Engineer: The target is a bacterial C_GCAxxG_C_C family protein: MESKIREAVDKKISGKYNCAQAVACSYADVVQSDEDALYNAAAAFGAGMGCMEGTCGAIVGAGIVLGLKYKDKARAMKALKQVLLAFKQRNGCTICKQLKGLETKKVVRECNDCVADAAEFLENVLTAE

The starting minibinder is: LRALARRLVLEDSADSFDALQELLRASTSEDSIAQIAETVLALKDYTFIGAVFDHLSNVPKPSRERIRKRIGY

Folding the sequences together gives this model.
């Protein structure tokens, strides 16, 4: 599979995609889905589900890809767990406000780096199959 | 600049959210970005704060670090 990490980061940098959309839309051809469908499916999950309290949108975007790839809830959940745990091991947290340091005033990981991380871990799972 | 950012956050509509994102994208100086960021942070609306941090990720690292130091993040 050709890597789409740079494409996901470029989508995020463009300002037209939030973190969830950037990850999900980059794998449209891998899951044989319309990019507009992925764009809208992922839209609500940017910025920690719109309020920084939720899981990083890039991880949610990876979950949408895995669900559409496997079309099997047990396989998709197992795969996303691997992505989430790898992300947590690298960054120490997975919640948007923690990653951005909203309460600690110390950023842990920038949004664009979170997109790159989630895409990397998603590809690691996809290529292990 | 601060007055505009404040009005957009207080309006709290889909249009004002889009307008704040465009205001950030159009702001070319560290001072302009910092003024918007300080105003949004003071209003404590997490949705608009998320847009600020999202935009900072796009700012080149040297500028981003100076802005973060100025705004306390």
């Amino acid at each position: 599979m050709e890597s789409k990490i740079r494409e996901a980061v470029d989508k995020k940098i463009s300002g037209k995609y939030n973190c969830a959309q950037a990850v999900a839309c980059s794998y449209a051809d891998v899951v044989q889905s319309d990019e507009d469908a992925l764009y809208n499916a992922a839209a609500a999950f940017g910025a920690g589900m719109g309020c920084m309290e939720g899981t990083c949108g890039a991880i949610v975007g990876a979950g949408i890809v895995l669900g559409l790839k496997y079309k099997d809830k047990a396989r998709a959940m197992k795969a996303l767990k691997q992505v989430l745990l790898a992300f947590k091991q690298r960054n120490g947290c997975t919640i948007c406000k923690q990653l951005k340091g909203l309460e600690t005033k110390k950023v842990v990981r920038e949004c664009n780096d979170c997109v790159a991380d989630a895409a990397e871990f998603l590809e690691n799972v996809l290529t292990a199959e | 600049l601060r007055a505009l950012a404040r009005r957009l956050v207080l309006e709290d509509s889909a249009d004002s959210f889009d307008a704040l994102q465009e205001l950030l994208r159009a702001s070319t100086s560290e001072d302009s970005i910092a003024q918007i960021a300080e105003t949004v942070l003071a209003l404590k609306d997490y949705t608009f704060i998320g847009a600020v941090f999202d935009h900072l990720s796009n700012v080149p690292k040297p500028s981003r670090e100076r802005i973060r130091k100025r705004i306390g993040y």

Analyst: Every structure and effect on binding here is computed, not measured.

Engineer: The binder's Arg68, in helix 5, packs against target Val107 and forms a salt bridge with Glu110. Its terminal Tyr73 rests on target Leu102 and Lys105. Do R68N and Y73R together strengthen binding?

Analyst: No, predicted binding gets much weaker, with no reliable pose. Losing the salt bridge or the ring could be responsible, but the replacements can't be separated. The starting sequence remains the working design.

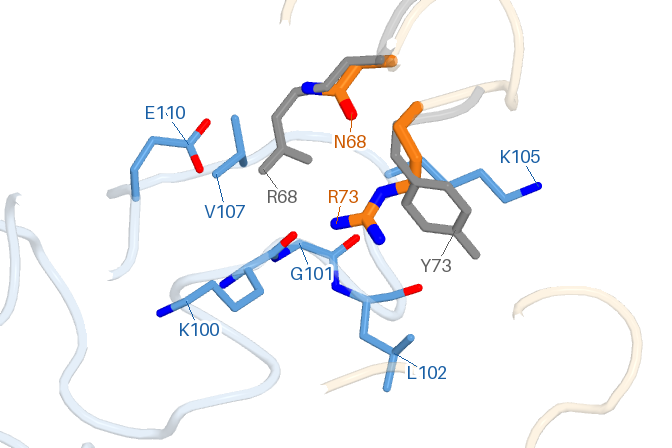
R68N and Y73R overlaid on the earlier pose near target Leu102, Lys105, Val107 and Glu110, with old side chains gray, new ones orange and target residues blue. In every panel, a dashed line is a polar contact in that particular model; some don't hold up in repeat predictions, and the text doesn't count them.

Engineer: Binder Gly50, in helix 4, only grazes target Ala47 and Met52. Does G50Q favor complex formation?

Analyst: It is predicted to disfavor it, and the placement becomes uncertain. A polar amide may suit those nonpolar neighbors poorly.

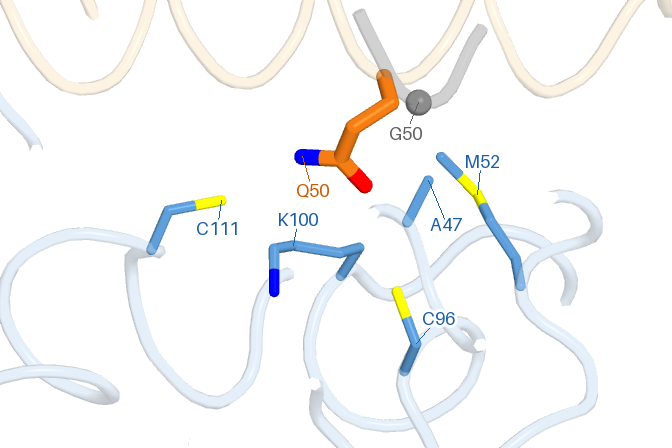
G50Q beside target Ala47, Met52, Cys96 and Cys111.

Engineer: Binder Asn58 hydrogen-bonds to target Asn112 and the Ile13 backbone, while binder Arg64 packs and pairs charges with target Glu110. How do N58F and R64S alter the interaction?

Analyst: The modelled interaction is diminished, without a dependable pose. Phenylalanine cannot make those hydrogen bonds and serine has no charge, so either could be the cause.

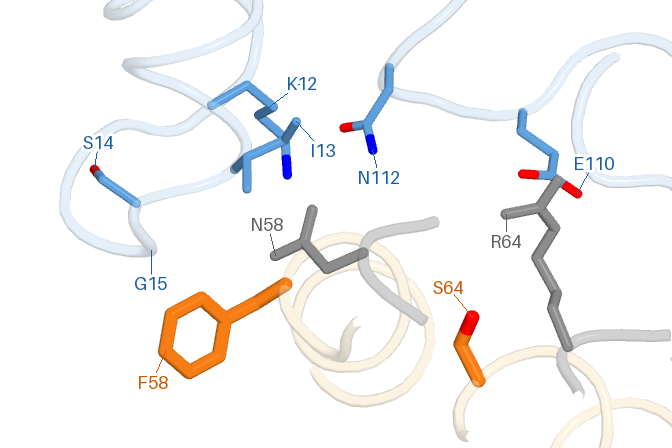
N58F and R64S near target Ile13, Glu110 and Asn112.

Engineer: Binder Asp54, in helix 4, forms a salt bridge with target Lys12. Rate D54L combined with R64A, at the Glu110 contact: helps, hurts, or neutral?

Analyst: The pair hurts predicted binding badly, and no convincing pose emerges. Removing charge pairs on both sides of the site is a plausible reason, though neither replacement is isolated.

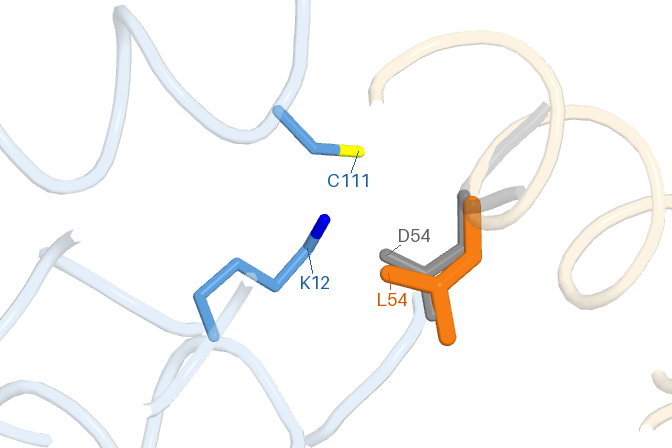
D54L near target Lys12 and Cys111.

Engineer: Binder Ser57 packs against target Cys111 and hydrogen-bonds with it and Asn112. Would S57G mature affinity?

Analyst: No, predicted affinity stays about flat. Glycine retains the backbone hydrogen bond to Asn112, and binder Tyr73 gains one to the target's Leu102 backbone. The serine side chain seems dispensable here, but with no gain, the working design keeps it.

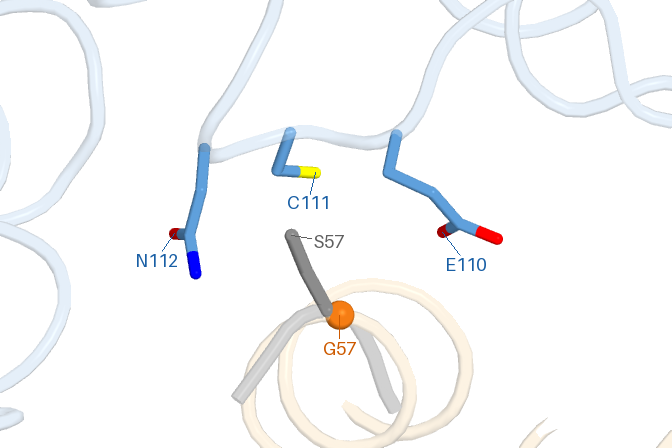
S57G beside target Glu110, Cys111 and Asn112.

Engineer: Does Y73F, at the binder ring lying on target Leu102 and Lys105, strengthen binding?

Analyst: No, computed binding is about the same. Phenylalanine keeps that packing and adds target Gly101, suggesting the hydroxyl matters little. Tyrosine stays.

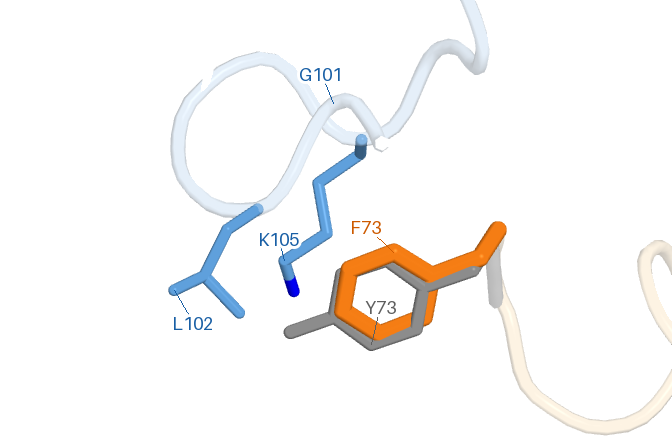
Y73F near target Gly101, Leu102 and Lys105.

Engineer: Is complex formation favored by D54Y, which replaces the binder's salt-bridge partner for target Lys12?

Analyst: Favored, the predictions say. Tyr54 packs against target Lys12, Gly15 and Asn18, hydrogen-bonds to the backbones of Lys12 and Tyr17, and bonds to Lys12 through its own backbone. Binder Asn58 also gains a hydrogen bond to Lys12. A ring with a polar tip apparently offers this loop more than the charge pair does. This becomes the working design.

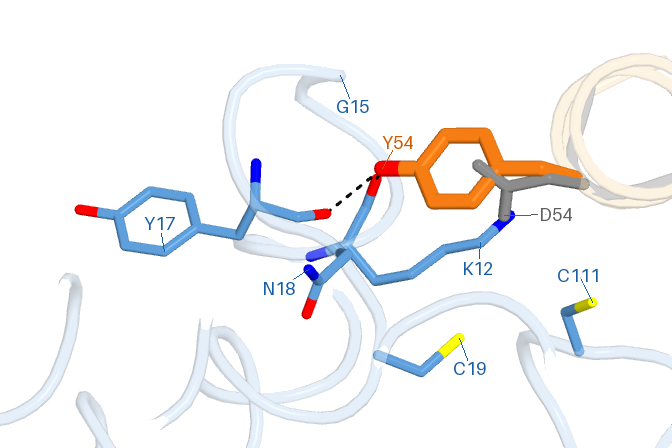
D54Y among target Lys12, Gly15, Tyr17 and Asn18.

Engineer: How does Y54W alter the interaction, given that tyrosine's packing and hydrogen bonds around target Lys12 and Tyr17?

Analyst: The predicted interaction is greatly diminished, with no trustworthy placement. Tryptophan is probably too broad, and it cannot offer a hydrogen bond from the same spot as the hydroxyl.

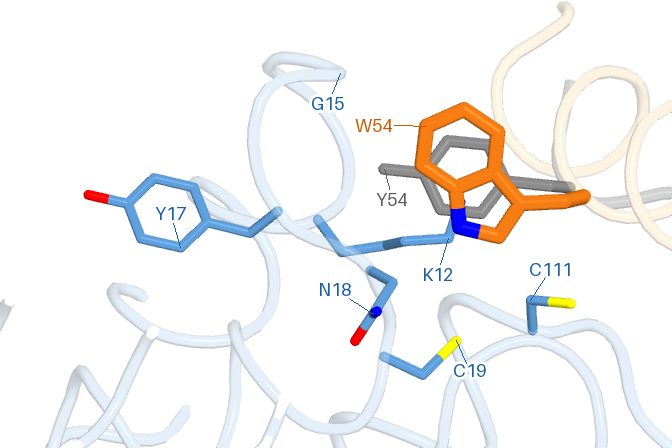
Y54W among target Lys12, Gly15, Tyr17 and Asn18.

Engineer: Rate Y73W, again at the binder ring against target Leu102 and Lys105.

Analyst: It hurts severely in the prediction, leaving the pose unresolved. Since phenylalanine is tolerated, the likely trouble is the larger ring's shape and not the missing hydroxyl.

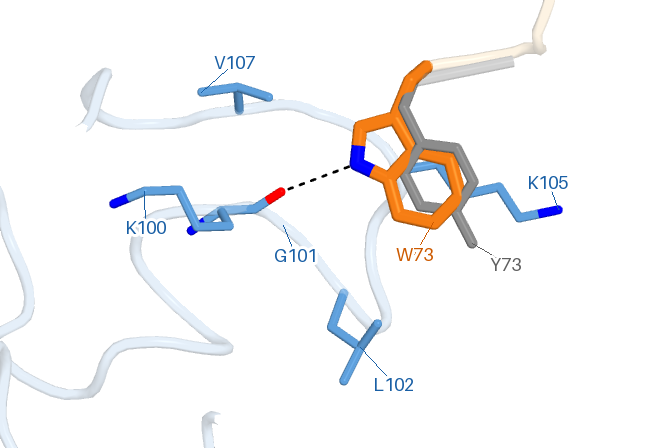
Y73W near target Gly101, Leu102, Lys105 and Val107.

Engineer: Binder Arg25, in helix 2, just brushes target Gly15. Would R25M mature affinity?

Analyst: No, predicted affinity erodes sharply, and no firm pose is found. So faint a contact doesn't explain that. Arginine's charge or hydrogen bonding may matter more than it appears.

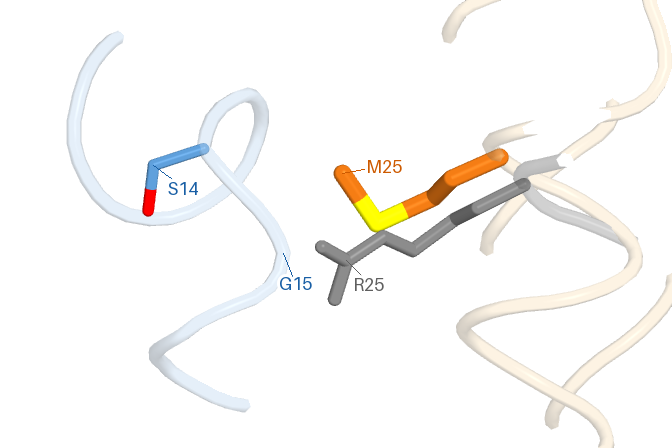
R25M near target Ser14 and Gly15.

Engineer: With Tyr54 now in the binder, does Y73F strengthen binding where the terminal ring meets target Leu102 and Lys105?

Analyst: No, expected binding again hardly changes. Phenylalanine packs on target Gly101, Leu102 and Lys105 as before, so either ring seems adequate. The working design keeps tyrosine.

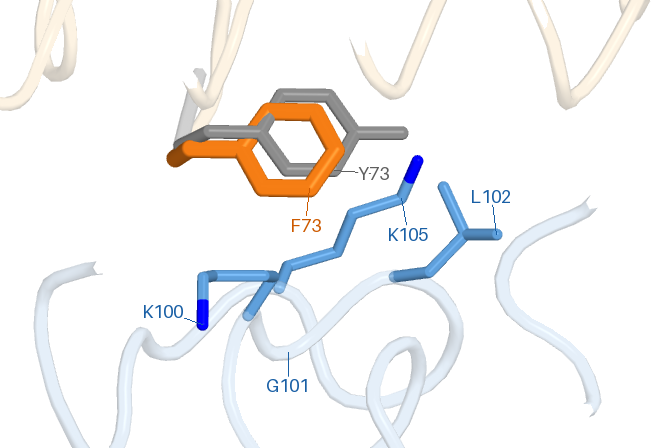
Y73F beside target Lys100, Gly101, Leu102 and Lys105.

Engineer: Binder Gly50 still makes only glancing contact with target Ala47 and Met52. Does G50F favor the complex?

Analyst: Yes, the modelled complex is favored. Phe50 packs against target Ala47, Met52, Cys96 and Cys111, although binder Tyr46 loses target Glu53 and binder Tyr54 loses target Asn18. The ring probably fills a nonpolar hollow that glycine leaves empty and glutamine suits poorly. G50F joins the working design.

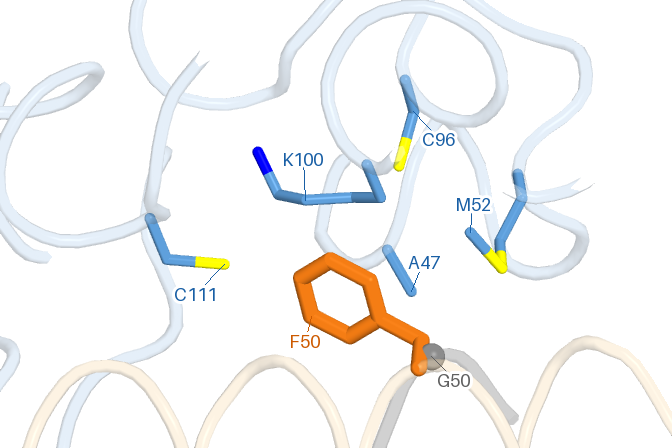
G50F among target Ala47, Met52, Cys96 and Cys111.

Engineer: How does R68Y alter the interaction, given the binder arginine's packing on target Val107 and salt bridge to Glu110?

Analyst: The predicted interaction is enhanced. Tyr68 packs on both and hydrogen-bonds to Glu110. Binder Phe53 and Tyr73 also reach target Val107, while Phe53 loses target Met52, and binder Ile49 and Tyr73 lose contacts with target Leu102. Tyrosine likely covers the valine better while still giving the glutamate a polar partner. R68Y is carried forward.

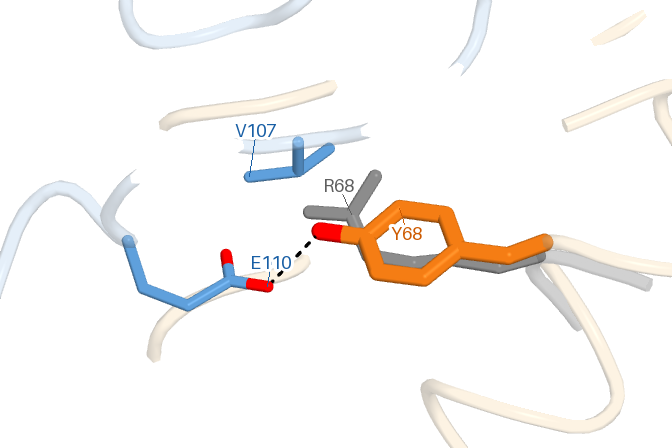
R68Y beside target Val107 and Glu110.

Engineer: Binder Phe53, in helix 4, lies against target Lys100, Leu102 and Val107. Does F53W help, hurt, or neither?

Analyst: It hurts predicted binding. Trp53 keeps Lys100 and Leu102 and hydrogen-bonds to the Lys100 backbone, but no longer packs on Val107. Binder Ile49 and Tyr73 pick up Leu102, while Tyr73 loses Val107 and binder Tyr54 loses target Cys19. The bigger ring may unsettle the packing more than its hydrogen bond repays.

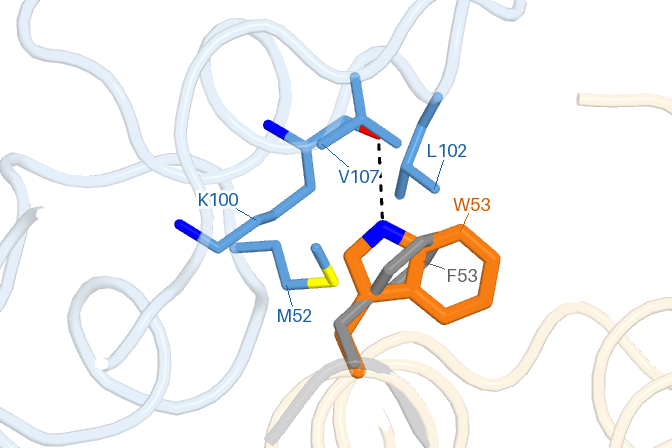
F53W among target Met52, Lys100, Leu102 and Val107.

Engineer: Binder Tyr46 packs on target Cys51, Met52 and Leu102. Binder Tyr54 packs on target Lys12, Gly15 and Cys19 and hydrogen-bonds to Lys12 and Tyr17. Would Y46L with Y54F mature affinity?

Analyst: No, computed affinity falls steeply, with no credible pose. One replacement removes a ring and the other a hydrogen-bonding hydroxyl, and either or both could account for it.

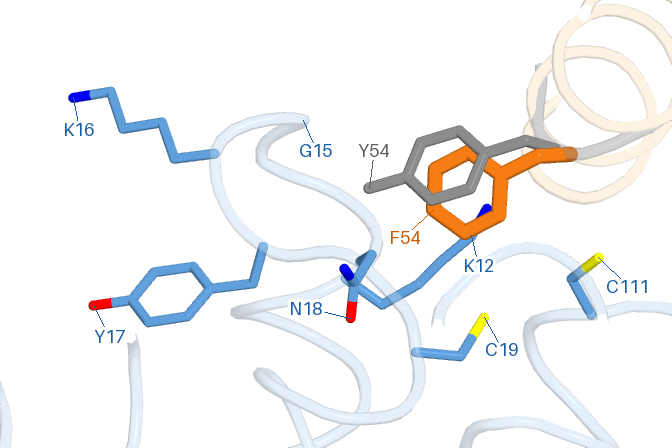
Y54F overlaid on the earlier pose near target Lys12, Gly15, Tyr17 and Cys19.

Engineer: Does F50L strengthen binding, at the binder ring that sits among target Ala47, Met52, Cys96 and Cys111?

Analyst: No, predicted binding is far weaker and the placement unreliable. Being nonpolar seems insufficient here, and leucine's branched shape may fit badly where a flat ring fits well. Phe50 stays.

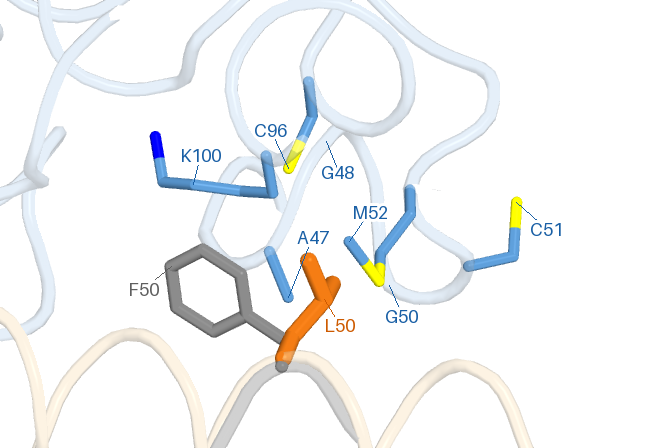
F50L overlaid on the earlier pose near target Ala47, Met52 and Cys96.

Engineer: Binder Leu41, in helix 3, has no consistent target contact, and binder Ile49 packs on target Met52. Do L41F and I49M together favor complex formation?

Analyst: Yes, it is predicted to be favored, and both enter the working design. Phe41 has no lasting target contact either, Met49 only skims target Leu102, and binder Phe53 trades target Val107 for Met52. These contacts don't explain the gain, and neither replacement can be credited alone.

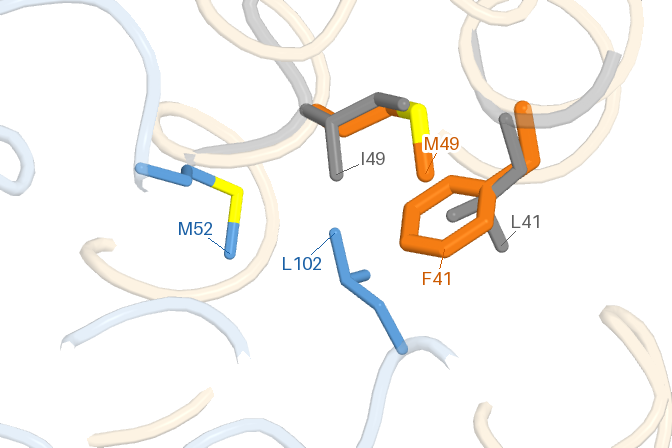
L41F and I49M with target Met52 and Leu102.

Engineer: Which design is best overall?

Analyst: The one carrying L41F, I49M, G50F, D54Y and R68Y. It is predicted to bind far better than the start, with a confidently modelled interface.

Its sequence is: LRALARRLVLEDSADSFDALQELLRASTSEDSIAQIAETVFALKDYTFMFAVFYHLSNVPKPSRERIYKRIGY

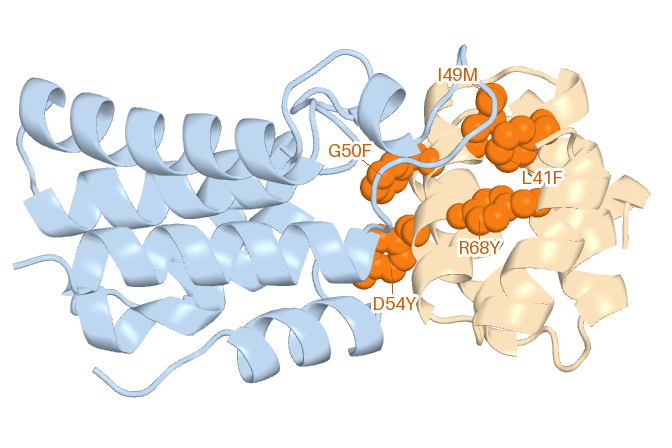
The final complex, with the target pale blue, the binder pale orange and side chains that differ from the start as orange spheres.

Engineer: What does this target want from a binder?

Analyst: The predictions favor well-fitted aromatic rings along binder helix 4. They prefer phenylalanine at 50, against target Ala47, Met52, Cys96 and Cys111, and at 53, against target Met52, Lys100 and Leu102. Tyrosine suits 54, where it can both pack and hydrogen-bond around target Lys12 and Tyr17. In helix 5, tyrosine at 68 serves target Val107 and Glu110, and terminal position 73 accepts tyrosine or phenylalanine in the backgrounds tried.

Polar contacts surround these rings. Binder Arg25 ends up bonding to the target's Ile13 and Ser14 backbones, and binder Thr47 to the target's Gly50 backbone. Binder Ser57 and Asn58 engage target Asn112, and binder Arg64 pairs with target Glu110. Keeping Tyr46, Asn58 and Arg64 is prudent, though each is only replaced alongside another residue.

The predictions argue against tryptophan at 53, 54 or 73, glutamine or leucine at 50, and methionine at 25. They accept the loss of a salt bridge where a tyrosine supplies both packing and hydrogen bonding in its place.